# Nanobody replacements at the interface with a polyhydroxyalkanoic acid system protein

The target is a polyhydroxyalkanoic acid system protein from Pseudomonadota.

Target sequence: MDDLHIKRTHQLGIEKSRQITDNWIHSAENDYRMVCELERTEHQDTVTFNRSGVTGIVISTADAFEIKAKLGFLFKSFLPLIKQQIEKNLDQVLGKS

Starting nanobody, numbered sequentially along the chain: EVQLLESGGGEVQPGGSLRLSCAASGFTVSDNVVSWYRQAPGKQREWVSIITPSGETDYAESVKGRFTISRDNAKNTLYLQMSSLRAEDTAVYYCARVGILLEGFFFGLLYYWGQGTLVTVKP

Here is the predicted structure of the unmutated complex.
């Protein structure tokens, strides 16, 4: 059972979606020293990440971004904030104000 | 810019009490998630207590009923009232502002630490 599920649909297509995913991975690794693993198939990117009591998966396709995560105890106090910020960030990236 | 300064540590007998203080600057304590951690000799730093902007509190099981987190918004200060102290409570206690790192869908905790204050409970 995941503690966090967020999904947003879009019309960007797989090429743009992958570009966005690549930018996120580079930033997370370079600026925040997160460990990310990318599995890229013809129609889907799956990114797993692990840090400080979080196990998370980001799924990116031609028409959707989805995040699922199991959170350690301390993150549960932040769950509403995490959800709000991720949704806001997604809307900005997807061009939805 | 963010600074946290702990005080109030010292030596106590088992069963004794101490009140730790954490003076904050560069942010408003009542607008942030703030927390106490501790690190015993030879151990990793462990979470003790948390208070949220809404005033919700939580505690590690090992300290529930004995420790109370609170804050004074006028003084921008976080407190930890410790009671019924035991030898295993001996540690350096750290105040922390706890934030979230967020990049796209990736997130993690970001901590701003004080210098720590030593609490020693005599055997």

All structures and binding outcomes here are computed predictions, and none has been measured.

## CDR3 and the neighbouring CDRs

In L102Y/G104R, the binder gives up L102, which lies against target Q85, and G104, whose backbone hydrogen-bonds to target N89. Predicted binding is impaired, so the starting design remains the reference, the best design so far. The mutant cannot be placed reliably, perhaps because the larger side chains crowd the loop.

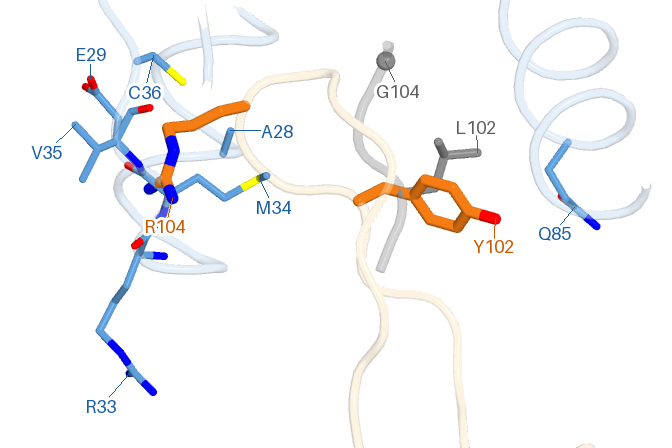
L102Y/G104R overlaid on the reference pose near target M34 and Q85, with old side chains gray, new ones orange and target residues blue. Only one of the repeated predictions is pictured each time, with dashes for its possible hydrogen bonds; a bond that most other predictions lack is treated as absent in the text.

V98I/F105Y changes a valine touching target F78 and a phenylalanine in a hydrophobic pocket that includes target W24, I67 and L90. The modelled outcome is an improvement, and this mutant becomes the reference. Binder I98 meets target L74, Y105 stays in the pocket and hydrogen-bonds to target T21, and binder L109 gains a backbone hydrogen bond to target S52. The new hydroxyl may help by adding a polar contact to the ring's packing, though neither replacement is tested alone.

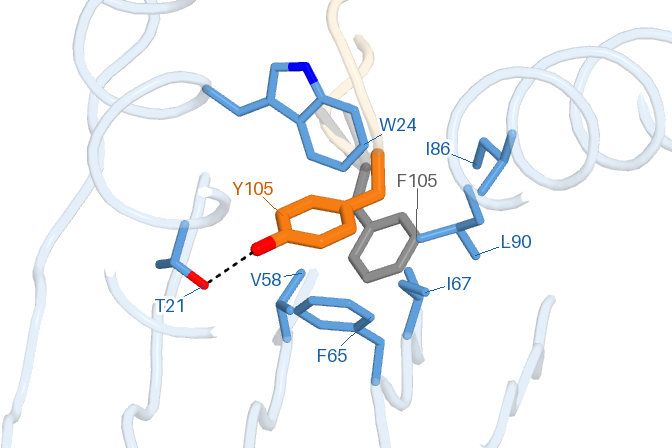
F105Y among target T21, W24, F65, I67 and L90.

D58K/L101D alters binder residues that touch target F73 and target Y32 and R51, respectively. The predicted interaction suffers. In a shifted pose, binder K58 still meets F73, but D101 only grazes Y32, and binder E103 loses its packing. Aspartate probably substitutes poorly for leucine's nonpolar surface.

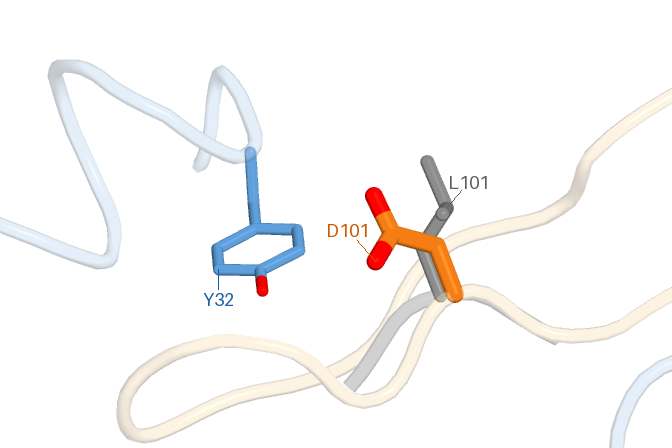
L101D beside target Y32, with the old binder overlaid on the new pose.

V33I/D58Y enlarges the side chains resting on target F78 and F73. The mutant is expected to lose much affinity. Binder I33 still reaches F78, while Y58 finds no stable partner. Losing the F73 contact may contribute, but hardly explains so large a drop.

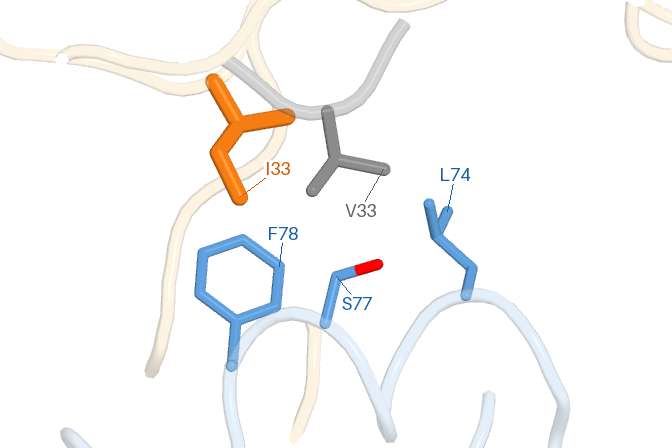
V33I near target L74, S77 and F78.

## The hydrophobic centre of CDR3 and its flanks

Y105F/L109V removes the hydroxyl bonded to target T21 and shortens a leucine lying on target S52, G53, L74 and F75. The modelled complex is less tight than the reference. Binder F105 keeps the pocket contacts without the hydrogen bond, and V109 no longer reaches target G53 or L74. Either loss could be responsible.

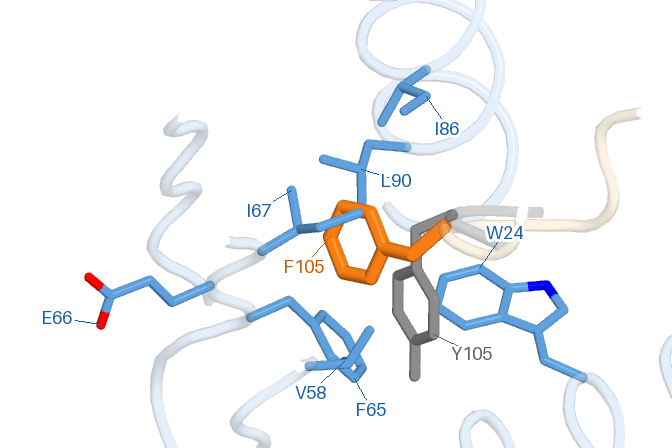
Y105F among target W24, F65, I67 and L90.

E103D/F107T shortens a glutamate that touches target S27, A28 and Y32 near the like-charged D31, and replaces a ring surrounded by target V54, L71, F75, I82 and other nonpolar residues. The pair leaves a far weaker predicted binder. No dependable pose emerges, plausibly because threonine cannot fill the ring's space.

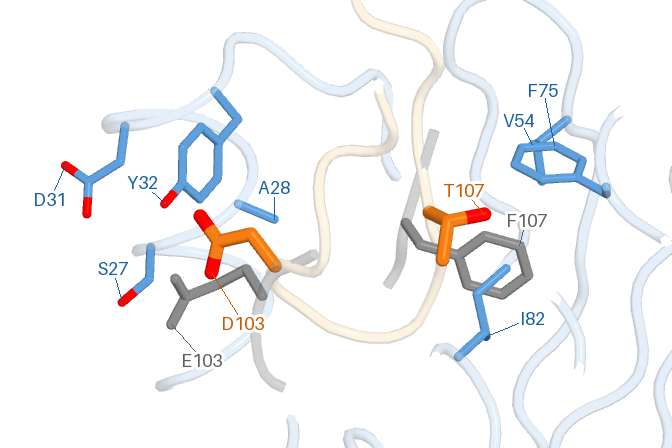
E103D/F107T overlaid on the reference pose near target D31, Y32, F75 and I82.

Y105K/Y111N replaces the pocket tyrosine and another that rests on target S52. Computed binding is severely impaired. The mutant has no reliable placement, and the cost of burying lysine's charge in a nonpolar pocket is a likely contributor.

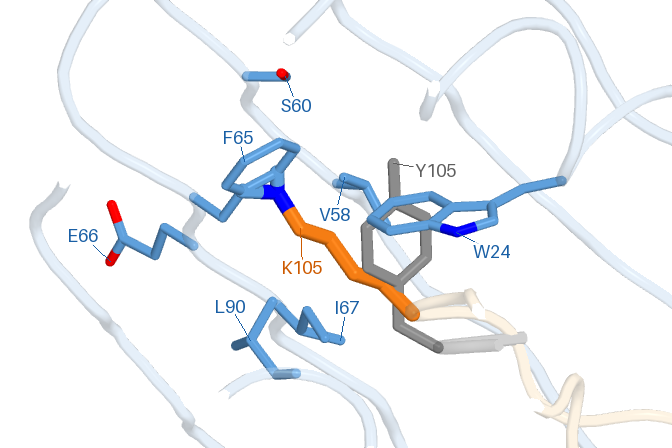
Y105K with target W24, V58, I67 and L90.

I100S/G108Y changes an isoleucine against target F75, F78 and I82, and a glycine that skims target R51, S52 and nearby residues. The predicted outcome is a large loss. With no trustworthy pose, the cause is uncertain: serine gives up hydrophobic surface, and tyrosine may be too bulky.

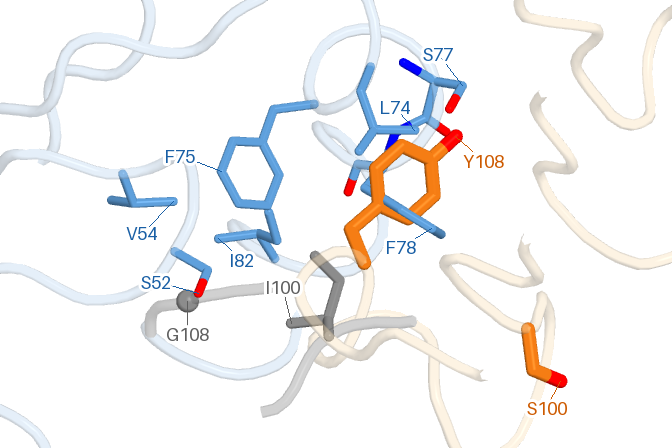
I100S/G108Y overlaid on the reference pose near target S52, F75, F78 and I82.

I100L/G108T changes the same two residues. The modelled interaction is essentially unaffected, and the reference stays. Binder L100 trades target F75 for L81, and T108 leans on target R51, while some packing elsewhere in CDR3 disappears. These gains and losses may cancel.

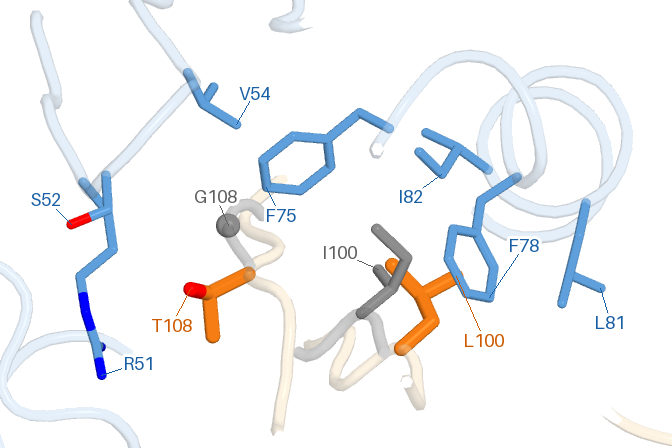
I100L/G108T with target R51, F78, L81 and I82.

## CDR2 and the CDR3 tip

D58K/G108T replaces the aspartate on target F73 and the same lightly engaged glycine. The mutant is predicted to gain affinity and becomes the reference, retaining V98I/F105Y. The pose shifts: binder K58 keeps target F73, and T108 only brushes target Y32 and F75. Binder L102 reaches target L81, while binder E103 and the G104 backbone hydrogen-bond to target Y32 and Q85, respectively, though other packing around Y32 is lost. Both replacements appear in earlier mutants that do not improve, so the benefit may depend on the pairing and the resettled loop.

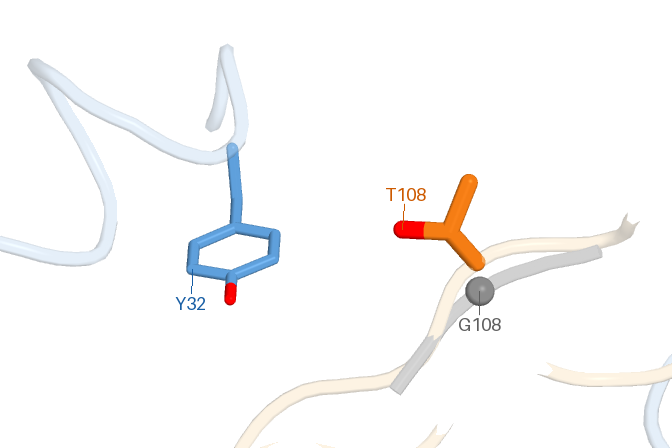
G108T near target Y32, with the old binder overlaid on the new pose.

T52L/G104K changes a threonine grazing target S77 and the glycine now bonded to target Q85. The computed complex is much less tight than the reference. Binder L52 meets target F73, the K104 backbone bonds to target N89 instead, and binder Y105 and F106 lose some packing. As with G104R, a long side chain may distort a turn suited to glycine.

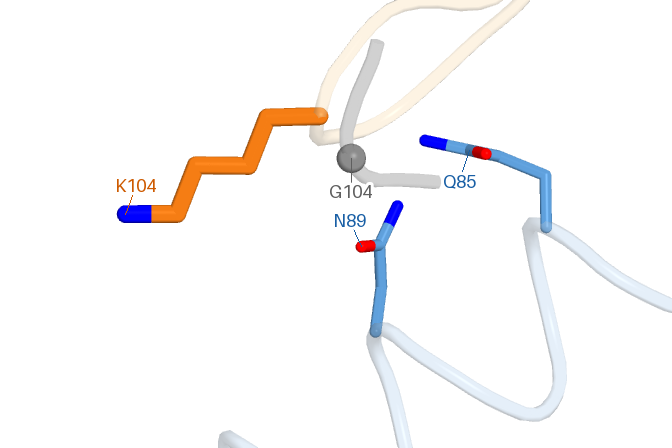
G104K beside target Q85 and N89.

E103G/F107G strips away the glutamate hydrogen-bonded to target Y32 and the ring set among target V54, L71, F75, I82 and I86. This leaves a much weaker binder in the model. No credible pose is found; an emptied pocket and a floppier loop are both plausible causes.

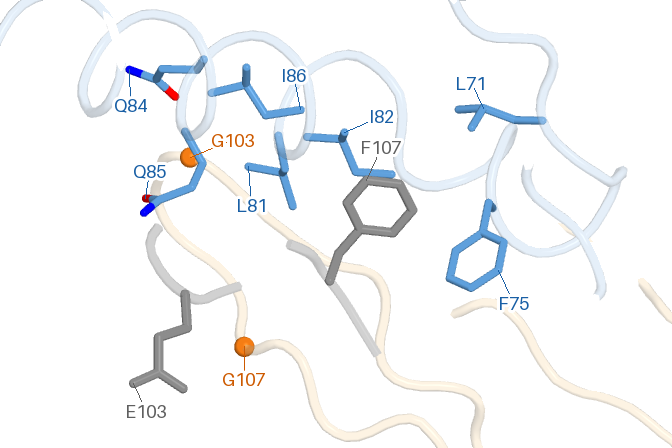
E103G/F107G overlaid on the reference pose near target L71, F75, I82 and I86.

Y105T/T108W shrinks the residue against target W24, I67, N89 and L90, and enlarges the one brushing target Y32 and F75. Predicted binding is strongly impaired. Binder T105 keeps those partners except N89, and W108 lies on target Y32, M34 and R51, but the loop loses its contact with target L81 and the G104 bond to target Q85. Tryptophan may displace the loop, while threonine probably fills the pocket poorly.

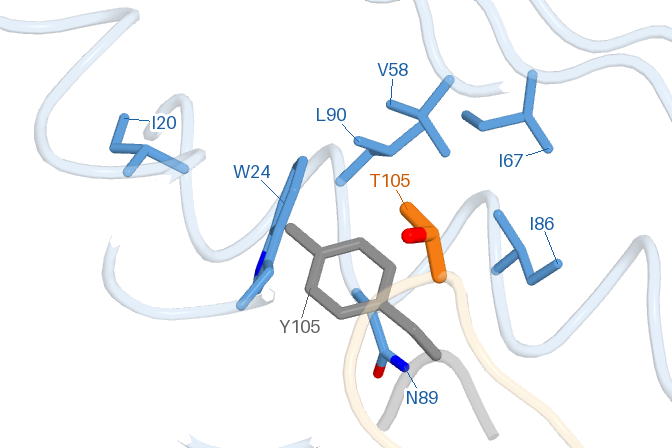
Y105T among target W24, I67, N89 and L90.

## Contacts along the target helices

G99A/L102F alters a glycine just touching target F78 and a leucine on target L81, I82 and Q85. The computed outcome is little or no change, so the reference is kept. Binder A99 remains marginal, while F102 adds target I86 and a backbone hydrogen bond to target Y32. Loss of the reference's hydrogen bonds from binder E103 and G104 may offset this.

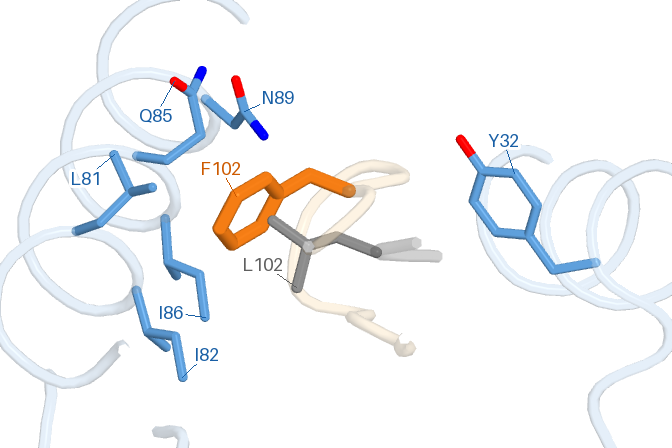
L102F near target Y32, L81, Q85 and I86, with the old binder overlaid on the new pose.

F106K/F107Y changes adjacent rings, the first on target W24, S27, A28, Y32 and M34, the second in the pocket around target F75 and I82. The modelled interaction suffers greatly. Binder K106 retains only Y32, and Y107 touches target R51 and F75 but leaves the rest of its pocket. Both sites appear to disfavor added polarity, though the effects are not separated.

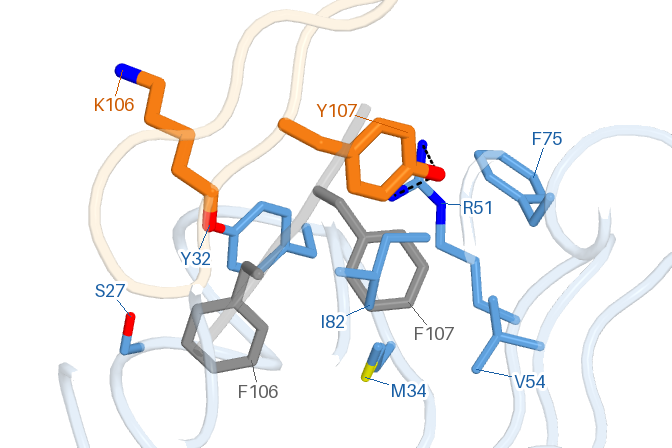
F106K/F107Y with target Y32, M34, R51, F75 and I82.

T52H/L102Y replaces the threonine near target S77 and the leucine on target L81, I82 and Q85. The mutant is expected to lose a great deal of affinity. Binder H52 hydrogen-bonds to S77, but Y102 keeps only Q85, and binder G104 loses its bond there. Since phenylalanine is tolerated at binder position 102, the hydroxyl may be unwelcome, although the histidine could also be responsible.

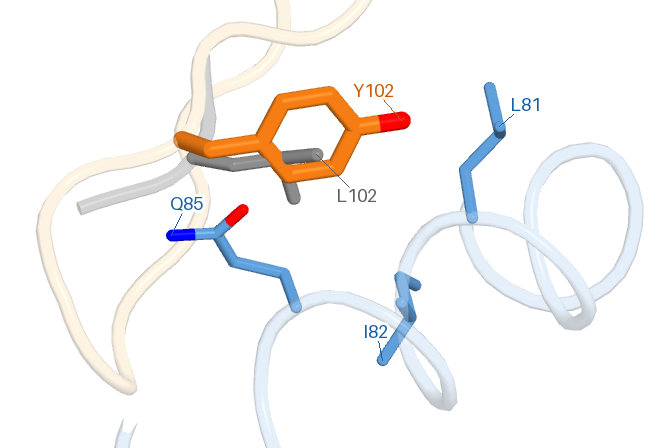
L102Y beside target L81, I82 and Q85.

I100P/L109G replaces an isoleucine on target F78 and I82 and a leucine on target L74, F75 and F78. It leaves a far weaker predicted binder. The mutant cannot be positioned with confidence, probably because hydrophobic cover is lost and both replacements alter the backbone's preferred shape.

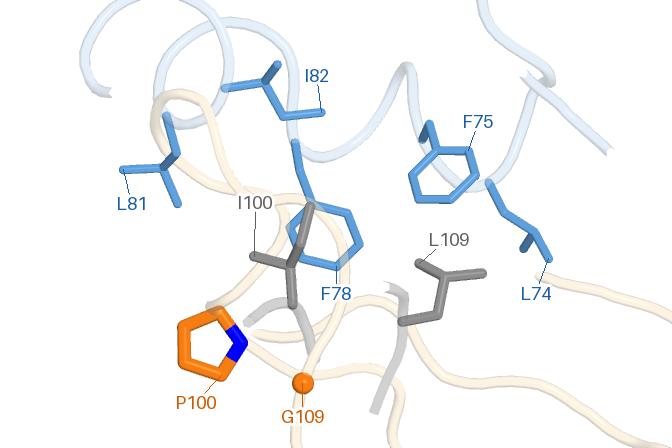
I100P/L109G overlaid on the reference pose near target L74, F75, F78 and I82.

## The whole interface

The best design is D58K/V98I/F105Y/G108T. It is predicted to bind far better than the starting nanobody, with moderate confidence in its modelled interface.

Final sequence: EVQLLESGGGEVQPGGSLRLSCAASGFTVSDNVVSWYRQAPGKQREWVSIITPSGETKYAESVKGRFTISRDNAKNTLYLQMSSLRAEDTAVYYCARIGILLEGYFFTLLYYWGQGTLVTVKP

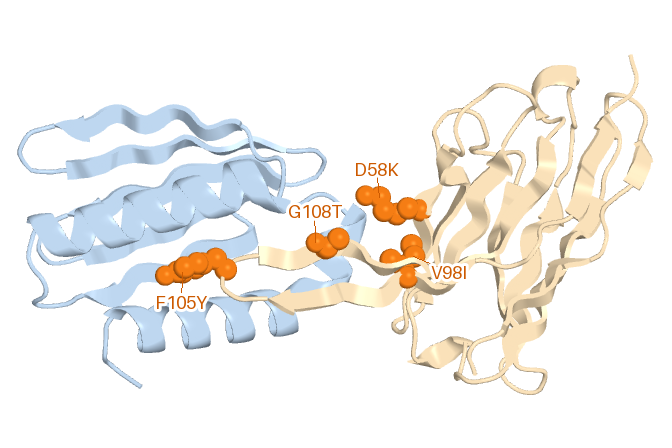
The final complex, with the target pale blue, the binder pale orange and the side chains of D58K/V98I/F105Y/G108T as orange spheres.

The predictions favor a hydrophobic CDR3 with an aromatic centre: tyrosine at binder position 105 against target W24, I67 and L90, phenylalanine at 106 against target W24, Y32 and M34, and phenylalanine at 107 among target V54, L71, F75, I82 and I86. Around these, the binder's aliphatic V33, I98, I100, L102 and L109 cover the helical target surface from L74 to Q85, with leucine tolerated at 100 and phenylalanine at 102. Binder W47, I50 and K58 meet target F73, the lysine being favored together with T108. Binder E103 and the G104 backbone supply hydrogen bonds.

Because every mutant carries paired replacements, preferences at single positions remain inferences. The predictions argue against charged or small residues at binder positions 105 to 107, long basic side chains at 104, and large aromatics at 108. They also disfavor aspartate at 101, tyrosine at 102 or 107, larger residues at 52, and loss of hydrophobic bulk at 100 or 109.